Our target is a bacterial protein annotated as containing a plant heme peroxidase family domain, and the sequence here may be just one domain of it. The site is a largely hydrophobic surface of helices and loops, with a few charged residues and the tail of the chain.

The target sequence: MMLDKAQLLGLTAPEMTVLVGGMRALGISSDNNGVFTETPGKLTNDFFVNLLDMNVEWKPSAKKVYEATDRSTGDKVRTATRVDLVFGSNSQLRALAEVYASDDGKEKFVNDFISAWNKVMNADLL

The starting antibody Fv: VH: QVHLQQSGAELLRPGTSVKMSCKASGYNFIGGLYGWTKQRPGHGLEWIGDIPPLFGTINYNEKFKGKATLTADKSSSTAYMQFSSLTSEDSAIYYCARRGLDFEDYELKDYWGQGTSVTVSS VL: DIILTQDELSNPVTSGESVSISCRSSKSLLDDNGNTYLNWFLQRPGQSPQLLIYLVKYRSSGVSDRFSGSGSGTDFTLEISRVKAEDVGVYYCQQVYNGKRTFGGGTKLEIK

In silico complex, binder last:
């Protein structure tokens, strides 16, 4: 489980949340899953905004892969892994995702990502 | 699969410099920490330093401060190590390694290049 | 400075037996947060090192459950059960503290 893994790494739930969302914003992914931004490489909060988009429906599509289909058009618009989607379904992680998805959360997200990234890259675990 | 391809063998004169490369293929170049390790013939492993390509602290073994310079080029997915003022003691195989957490399963992943052989002869 | 000492194995190991490889640190590796960043690597002949164990006891992805790590403070052990020909090589312990790494001198495993 995500929260158990974060604790093993010495990371808080908010730190883990911004690390995943930030890495996805930078385009870091297996097969582009979870890259919910049109501007990969820019630290936007698009991961959280698009994860919480109520206008799409998530369905399994392949082994460990999920597709978002626009409810109005039926078009496939995004792909994700289960790890990405836990931020939309787990109550603690969803609450954090909602904070970072807000307009007021953009600057907080960037600052919190930089802090968490420095913590991880200087962690003795690596 | 992440793969690390290191630059070819070097034959160099004492007092010169060398810059070795470590090109990553696969995803996640900037999502990991890149380290360099020295191994002289018949000897064990000696850590030189680590660089996070996106941003963060570059850590060096004190023995190699001023000797080694670590850099990374995100656009080419390549980590570099420059060694200055070469001596015969610098003749070794130099490994690069990528260390990171896979954010899909949260397992520590460790990938090593094939090594670059450096020979310094007078 | 932290020094890691690894003993040599006295004899080649018989295939199918178990072996223990030791690593001793000149200083305790327990950090202020209660963590110990002690890793084990295998370098097979002619190959690059490969991570086996991290955080004293956790197996890296794809590493056989025949490998287990244990220890605390200054004394650490890598256990290899049912030794196979593919386990031949040099085993290194490594510690990480405040972003600085040290390898032990290595322990060569041979099969008779």
């Amino acid at each position: 489980m995500m929260l158990d893994k974060a604790q093993l790494l010495g990371l808080t739930a908010p730190e883990m949340t911004v690390l995943v969302g930030g890495m996805r914003a930078l385009g870091i992914s297996s097969d582009n899953n979870g890259v919910f931004t049109e501007t990969p490489g820019k630290l936007t909060n698009d991961f959280f905004v698009n994860l919480l988009d109520m206008n799409v429906e998530w369905k399994p599509s392949a082994k460990k892969v999920y597709e978002a289909t626009d409810r109005s058009t039926g078009d496939k618009v995004r792909t994700a892994t289960r790890v990405d989607l836990v931020f939309g379904s787990n109550s603690q992680l969803r609450a954090l995702a909602e904070v970072y998805a807000s307009d007021d959360g953009k600057e907080k997200f960037v600052n919190d990502f930089i802090s968490a990234w420095n913590k991880v890259m200087n962690a003795d675990l690596l | 699969q992440v793969h690390l391809q290191q630059s070819g063998a070097e034959l160099l004169r004492p007092g010169t410099s060398v810059k070795m490369s470590c090109k990553a293929s696969g995803y996640n170049f900037i999502g990991g920490l890149y380290g360099w390790t020295k191994q002289r013939p018949g000897h064990g492993l000696e850590w030189i330093g680590d660089i996070p390509p996106l941003f963060g602290t570059i850590n060096y073994n004190e023995k190699f401060k001023g000797k080694a310079t670590l850099t990374a080029d995100k656009s080419s997915s390549t980590a570099y190590m420059q060694f200055s003022s070469l001596t015969s003691e610098d003749s070794a195989i130099y490994y690069c390694a990528r260390r990171g957490l896979d954010f899909e399963d949260y397992e520590l992943k460790d990938y090593w290049g094939q090594g670059t052989s450096v020979t310094v002869s007078s | 400075d932290i020094i890691l000492t690894q003993d040599e194995l006295s004899n080649p190991v018989t295939s199918g037996e178990s072996v223990s490889i030791s690593c001793r640190s000149s200083k305790s590796l327990l950090d202020d947060n209660g963590n110990t960043y002690l890793n084990w690597f295998l370098q097979r002949p002619g190959q690059s090192p490969q991570l086996l164990i991290y955080l004293v006891k956790y197996r890296s992805s794809g590493v056989s459950d025949r490998f287990s790590g244990s220890g605390s403070g200054t004394d650490f052990t890598l256990e290899i059960s049912r030794v196979k020909a593919e386990d031949v090589g040099v085993y290194y312990c490594q510690q990480v503290y405040n972003g600085k790494r040290t390898f032990g001198g290595g322990t060569k495993l041979e099969i008779k």

Every structure and outcome here is a prediction, and none was measured in a laboratory. Numbering runs sequentially along each chain. Antibody residues are marked heavy or light, and unmarked ones belong to the target. Each candidate is compared with the parent, the best design so far.

We begin with heavy F103I/light G99P. Heavy F103, in CDR-H3, rests on L19 and M23, while light G99, in CDR-L3, makes a backbone hydrogen bond to D124. The predicted effect is neutral. The isoleucine lies against V20, M23 and R24. Proline, which has no backbone NH to donate, loses the bond, so a gain and a loss may be cancelling.

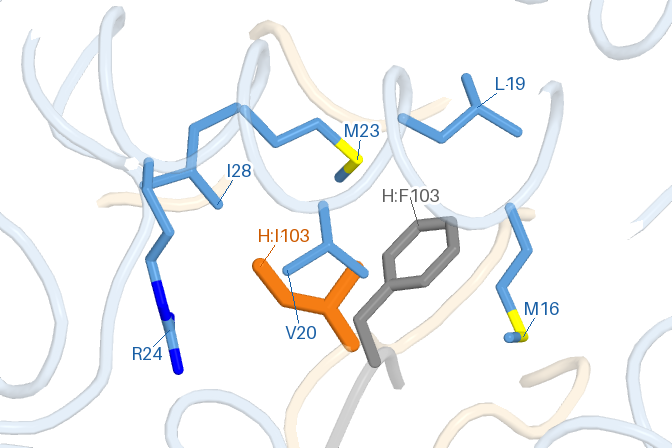
Heavy F103I beside target V20, M23 and R24, with the old side chain gray, the new one orange and target residues blue. In every panel, a dashed line is a polar contact in that particular model; a bond that most other predictions lack is treated as absent in the text.

The next candidate is heavy F103I/light D31R, replacing the same phenylalanine and a CDR-L1 aspartate with no steady contact. It outperforms the parent in silico. The isoleucine sits as before, light R31 forms a salt bridge with D124, and heavy L101 moves from L9 to M16. Complementary charge is a plausible reason, though neither replacement is tested alone. Both carry forward.

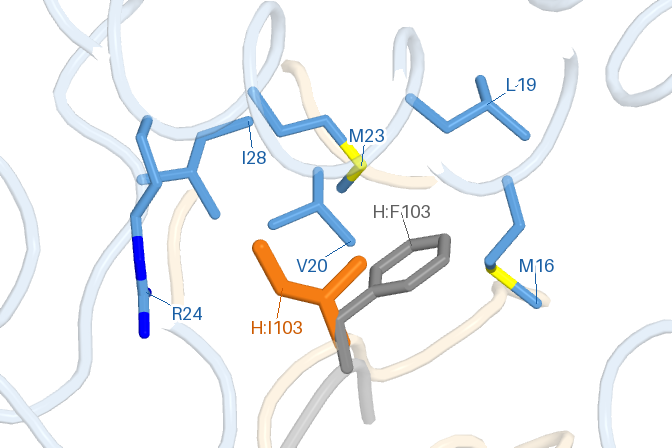
Heavy F103I among target L19, V20, M23 and R24.

Now consider light N39L/N98K. Light N39 has no lasting contact, and light N98 hydrogen-bonds through its backbone to D124. The modelled interface is about as good as before. The leucine finds no partner, the lysine only grazes D124 and L125, and the backbone bonds from light 98 and 99 disappear. Apparently those bonds are dispensable, and a nearby positive charge need not pair with D124.

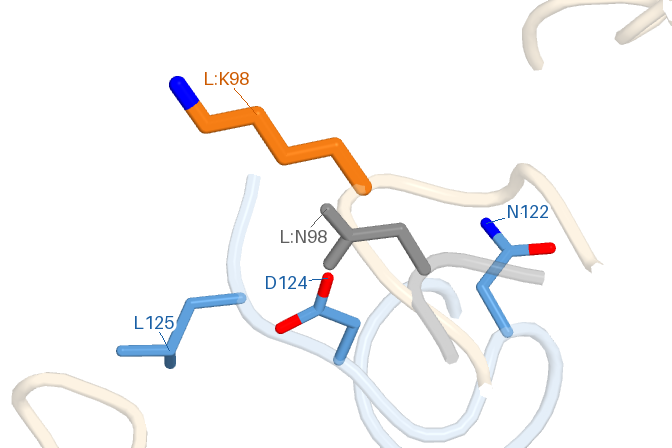
Light N98K near target N122, D124 and L125.

Heavy E104D/light R31E alters two salt bridges, from heavy E104 to R24 and from light R31 to D124. Predicted affinity is essentially unchanged. The shorter aspartate still reaches R24 and hydrogen-bonds to S30, but light E31 puts like charge beside D124. That this is tolerated cautions us against crediting the earlier gain to the arginine's bridge alone.

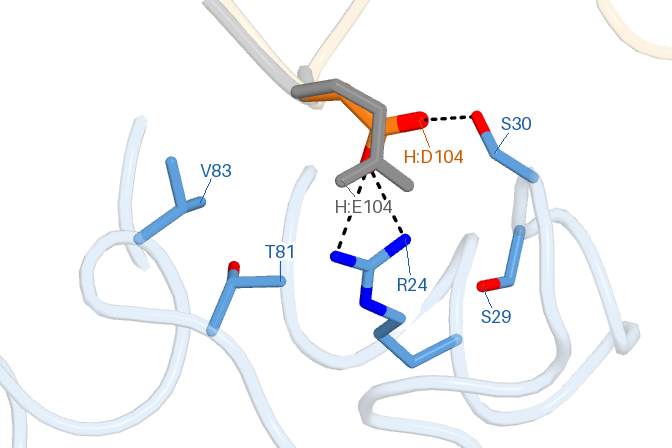
Heavy E104D with target R24, S29 and S30.

In heavy G31R/G32R, we replace CDR-H1 glycines that skim M121 and, for the first, M23, I28 and W117. This candidate runs level with the parent in silico. Heavy R31 leans on I28, heavy R32 hardly reaches M121, and the pose shifts, taking heavy I103 off V20 and R24. The added bulk seems to rearrange contacts without improving them.

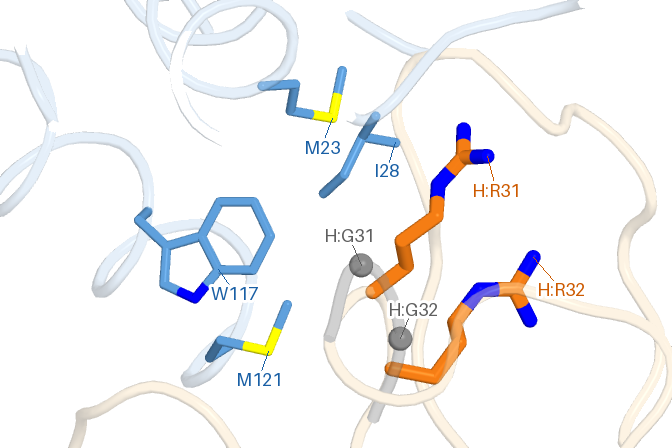
Heavy G31R/G32R near target M23, I28, W117 and M121.

Next is heavy Y106K/light Y37F. Heavy Y106, in CDR-H3, covers M2, K5, M16 and V83, and light Y37, in CDR-L1, lies against D124 and L125. The modelled interface deteriorates. The lysine keeps only M2 and K5, and the phenylalanine moves to A123. A slender, charged chain probably covers this greasy patch poorly, although the light replacement may share the blame.

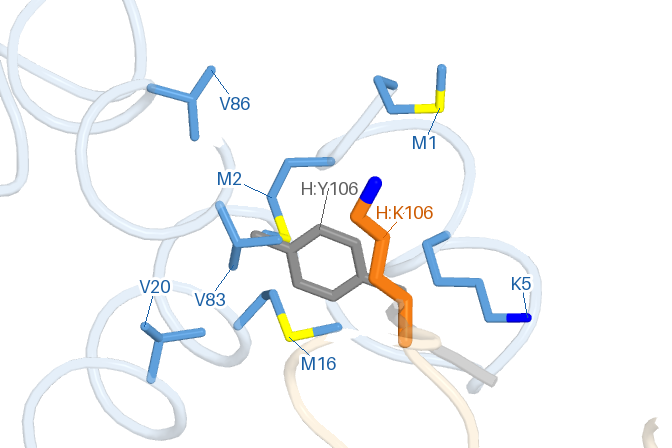
Heavy Y106K near target M2, K5, M16 and V83.

Heavy Y106R/light N98S replaces that same tyrosine, along with the asparagine whose backbone bonds to D124. We expect little change in affinity. Arginine holds M2, K5 and M16, the serine just brushes the tail, and heavy E104 gains a hydrogen bond to T81. So positive charge is tolerable at heavy 106, perhaps because arginine's flat end preserves more of the ring's coverage.

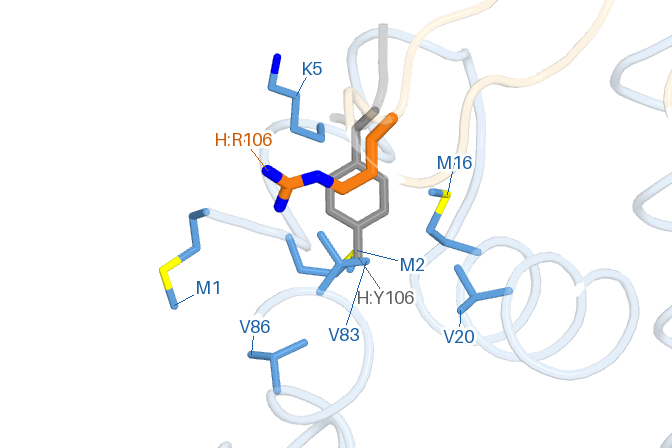
Heavy Y106R near target M2, K5, M16 and V83.

Take heavy T57G/light V96D. Heavy T57, in CDR-H2, hydrogen-bonds to N122, and light V96 sits against D124. In silico, the result is a draw. The glycine gives up the bonds, while light D96 meets N122 and makes a backbone hydrogen bond to it. One chain may simply be taking over from the other.

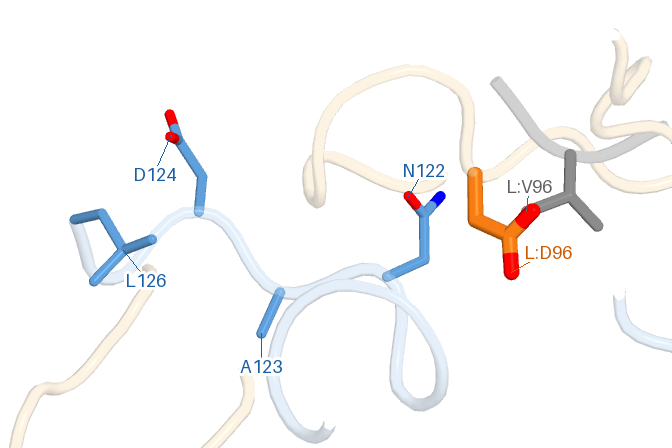
Light V96D beside target N122, A123 and D124.

With heavy R99E/light Y37E, we replace a CDR-H3 arginine resting on L126 and the tyrosine over D124 and L125. The prediction hardly moves. Neither glutamate keeps those contacts, but heavy L108 picks up L125 and light N33 hydrogen-bonds to the backbone of L126. Other residues appear able to compensate around the tail.

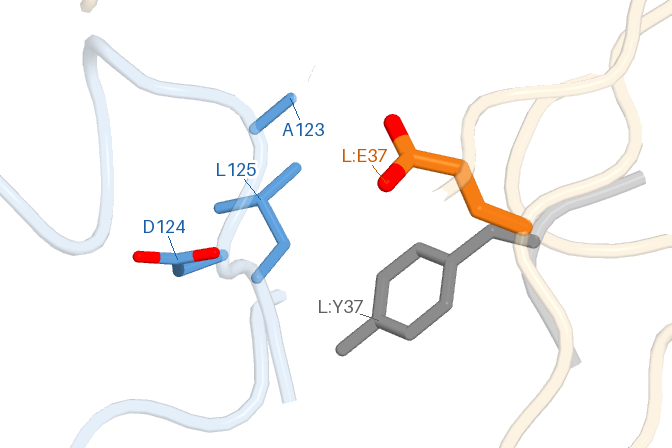
Light Y37E near target A123, D124 and L125.

In heavy G100I/E104Y, the glycine starts in faint contact with L126, and the glutamate pairs with R24 and the backbone of S30. The change is expected neither to help nor to hurt. The isoleucine finds no steady partner, and the tyrosine settles on V83. Hydrophobic contact may be making up for the lost salt bridge.

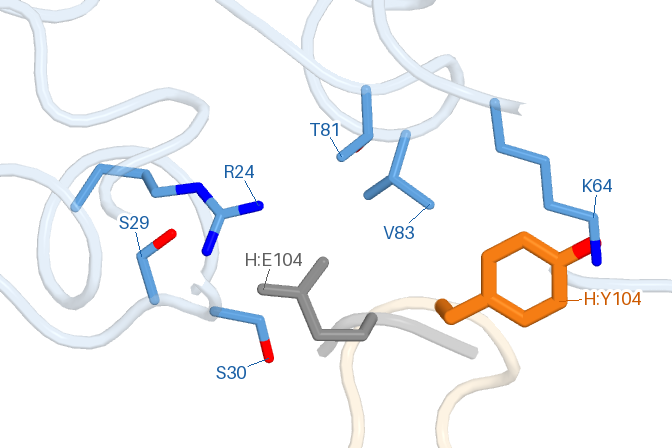
Heavy E104Y among target R24, S30, T81 and V83.

Heavy L54Q/E104Q replaces a CDR-H2 leucine lying on W117 and, again, the glutamate paired with R24. The modelled interface holds its ground. Heavy Q54 lets go of the target, while heavy Q104 hydrogen-bonds to T81 and touches V83. Heavy 104 seems to have a choice of partners, which would explain its tolerance.

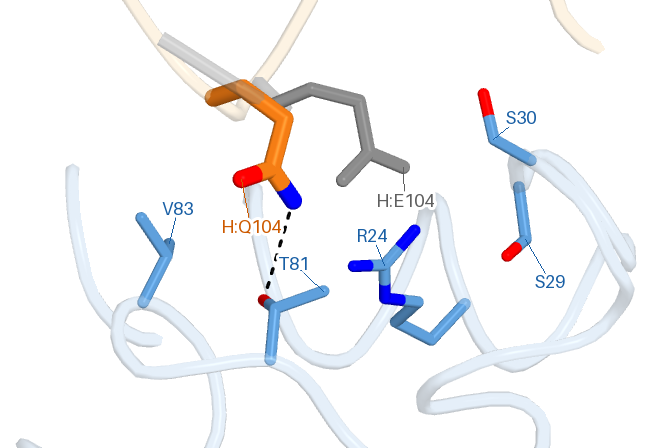
Heavy E104Q with target R24, T81 and V83.

We turn to heavy R99W/Y106W, where the arginine contacts L126 and the tyrosine contacts M2, K5, M16 and V83. This pair is expected to enhance affinity. Heavy W99 stays on L126, and heavy W106 spreads across M2, K5, A6, L11, M16, L19 and V20. The larger ring probably fills this hydrophobic patch better, though we cannot separate the tryptophans' contributions. Both join the parent.

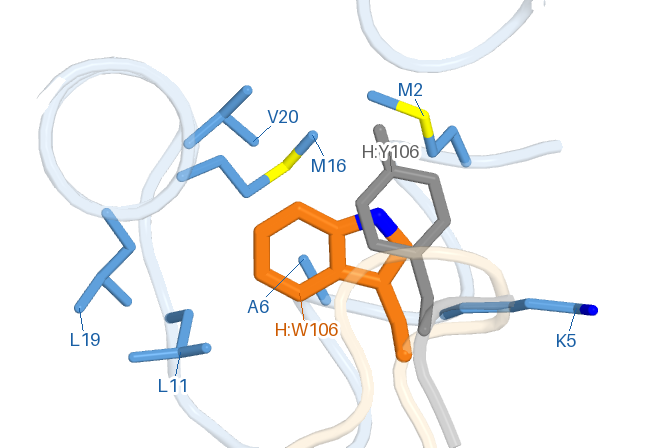
Heavy Y106W among target M2, K5, A6, L11, M16, L19 and V20.

Then comes heavy N28R/W106E, replacing a CDR-H1 asparagine that touches I28 and the tryptophan on that broad patch. The candidate underperforms in silico. The glutamate retains only a glancing contact with K5, the arginine scarcely meets I28, and the pose shifts. Lost hydrophobic coverage is the likeliest cause, with the arginine a possible contributor.

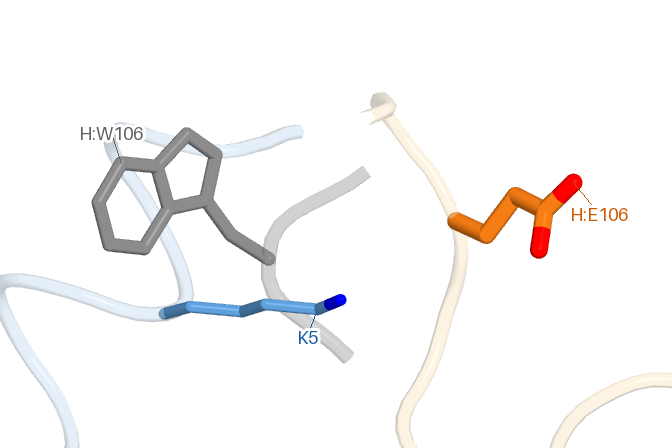
Heavy W106E near target K5, with the old binder laid onto the new pose.

Heavy D105I/L108I changes a CDR-H3 aspartate that grazes K5 and a leucine that contacts L9, L125 and L126. The predicted effect is positive, and both replacements are kept. Each isoleucine has the same partners as its predecessor, so the contacts do not explain the gain. Branching near the backbone might favor the loop's bound shape, but that is conjecture.

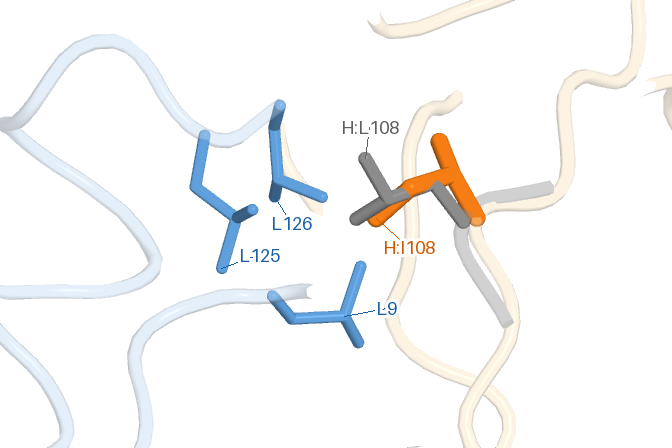
Heavy L108I with target L9, L125 and L126.

In heavy P52E/light Y58L, the CDR-H2 proline sits against M121 and the CDR-L2 tyrosine against L8. The modelled interface is neither better nor worse. The glutamate hydrogen-bonds to W117 and the leucine keeps L8, while heavy E104 loses its close fit with T81 and V83. This looks like an even exchange, and the parent stays.

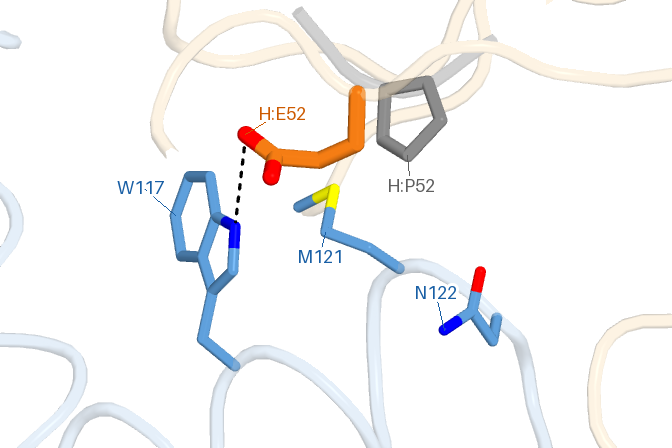
Heavy P52E near target W117, M121 and N122.

The best design therefore carries heavy R99W/F103I/D105I/Y106W/L108I and light D31R. It far outperforms the starting antibody in silico, and its interface is predicted with confidence.

Its sequence: VH: QVHLQQSGAELLRPGTSVKMSCKASGYNFIGGLYGWTKQRPGHGLEWIGDIPPLFGTINYNEKFKGKATLTADKSSSTAYMQFSSLTSEDSAIYYCARWGLDIEIWEIKDYWGQGTSVTVSS VL: DIILTQDELSNPVTSGESVSISCRSSKSLLRDNGNTYLNWFLQRPGQSPQLLIYLVKYRSSGVSDRFSGSGSGTDFTLEISRVKAEDVGVYYCQQVYNGKRTFGGGTKLEIK

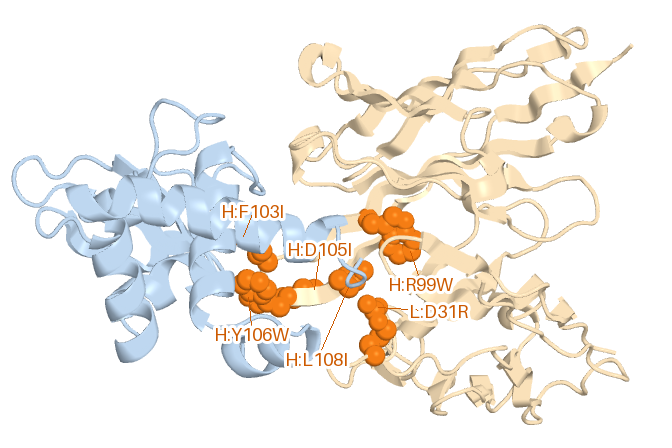
The whole final complex, with the target pale blue, the binder pale orange and side chains that differ from the start as orange spheres.

So what does this target want? The predictions favor a hydrophobic CDR-H3, above all a large aromatic at heavy 106 over the patch around M2, L11, M16, L19 and V20. Alongside it they favor isoleucine at heavy 103 against V20 and M23, tryptophan at heavy 99 on L126, and isoleucine at heavy 108 between L9 and the tail, together with isoleucine at heavy 105. All arrived in pairs, so individual credit is uncertain. Heavy L54 and F55 extend the nonpolar contact to W117, although the leucine appears replaceable.

Among polar contacts, the favored design pairs heavy E107 with K5, heavy E104 with R24 and light R31 with D124. The latter two look negotiable, as do the CDR-L3 backbone bonds to D124. The main thing to avoid is stripping coverage from heavy 106: candidates with lysine or glutamate there are predicted to bind less well, and the one with arginine only breaks even. Nor do the predictions reward extra bulk at heavy 31, 32 or 100, where it finds little to hold.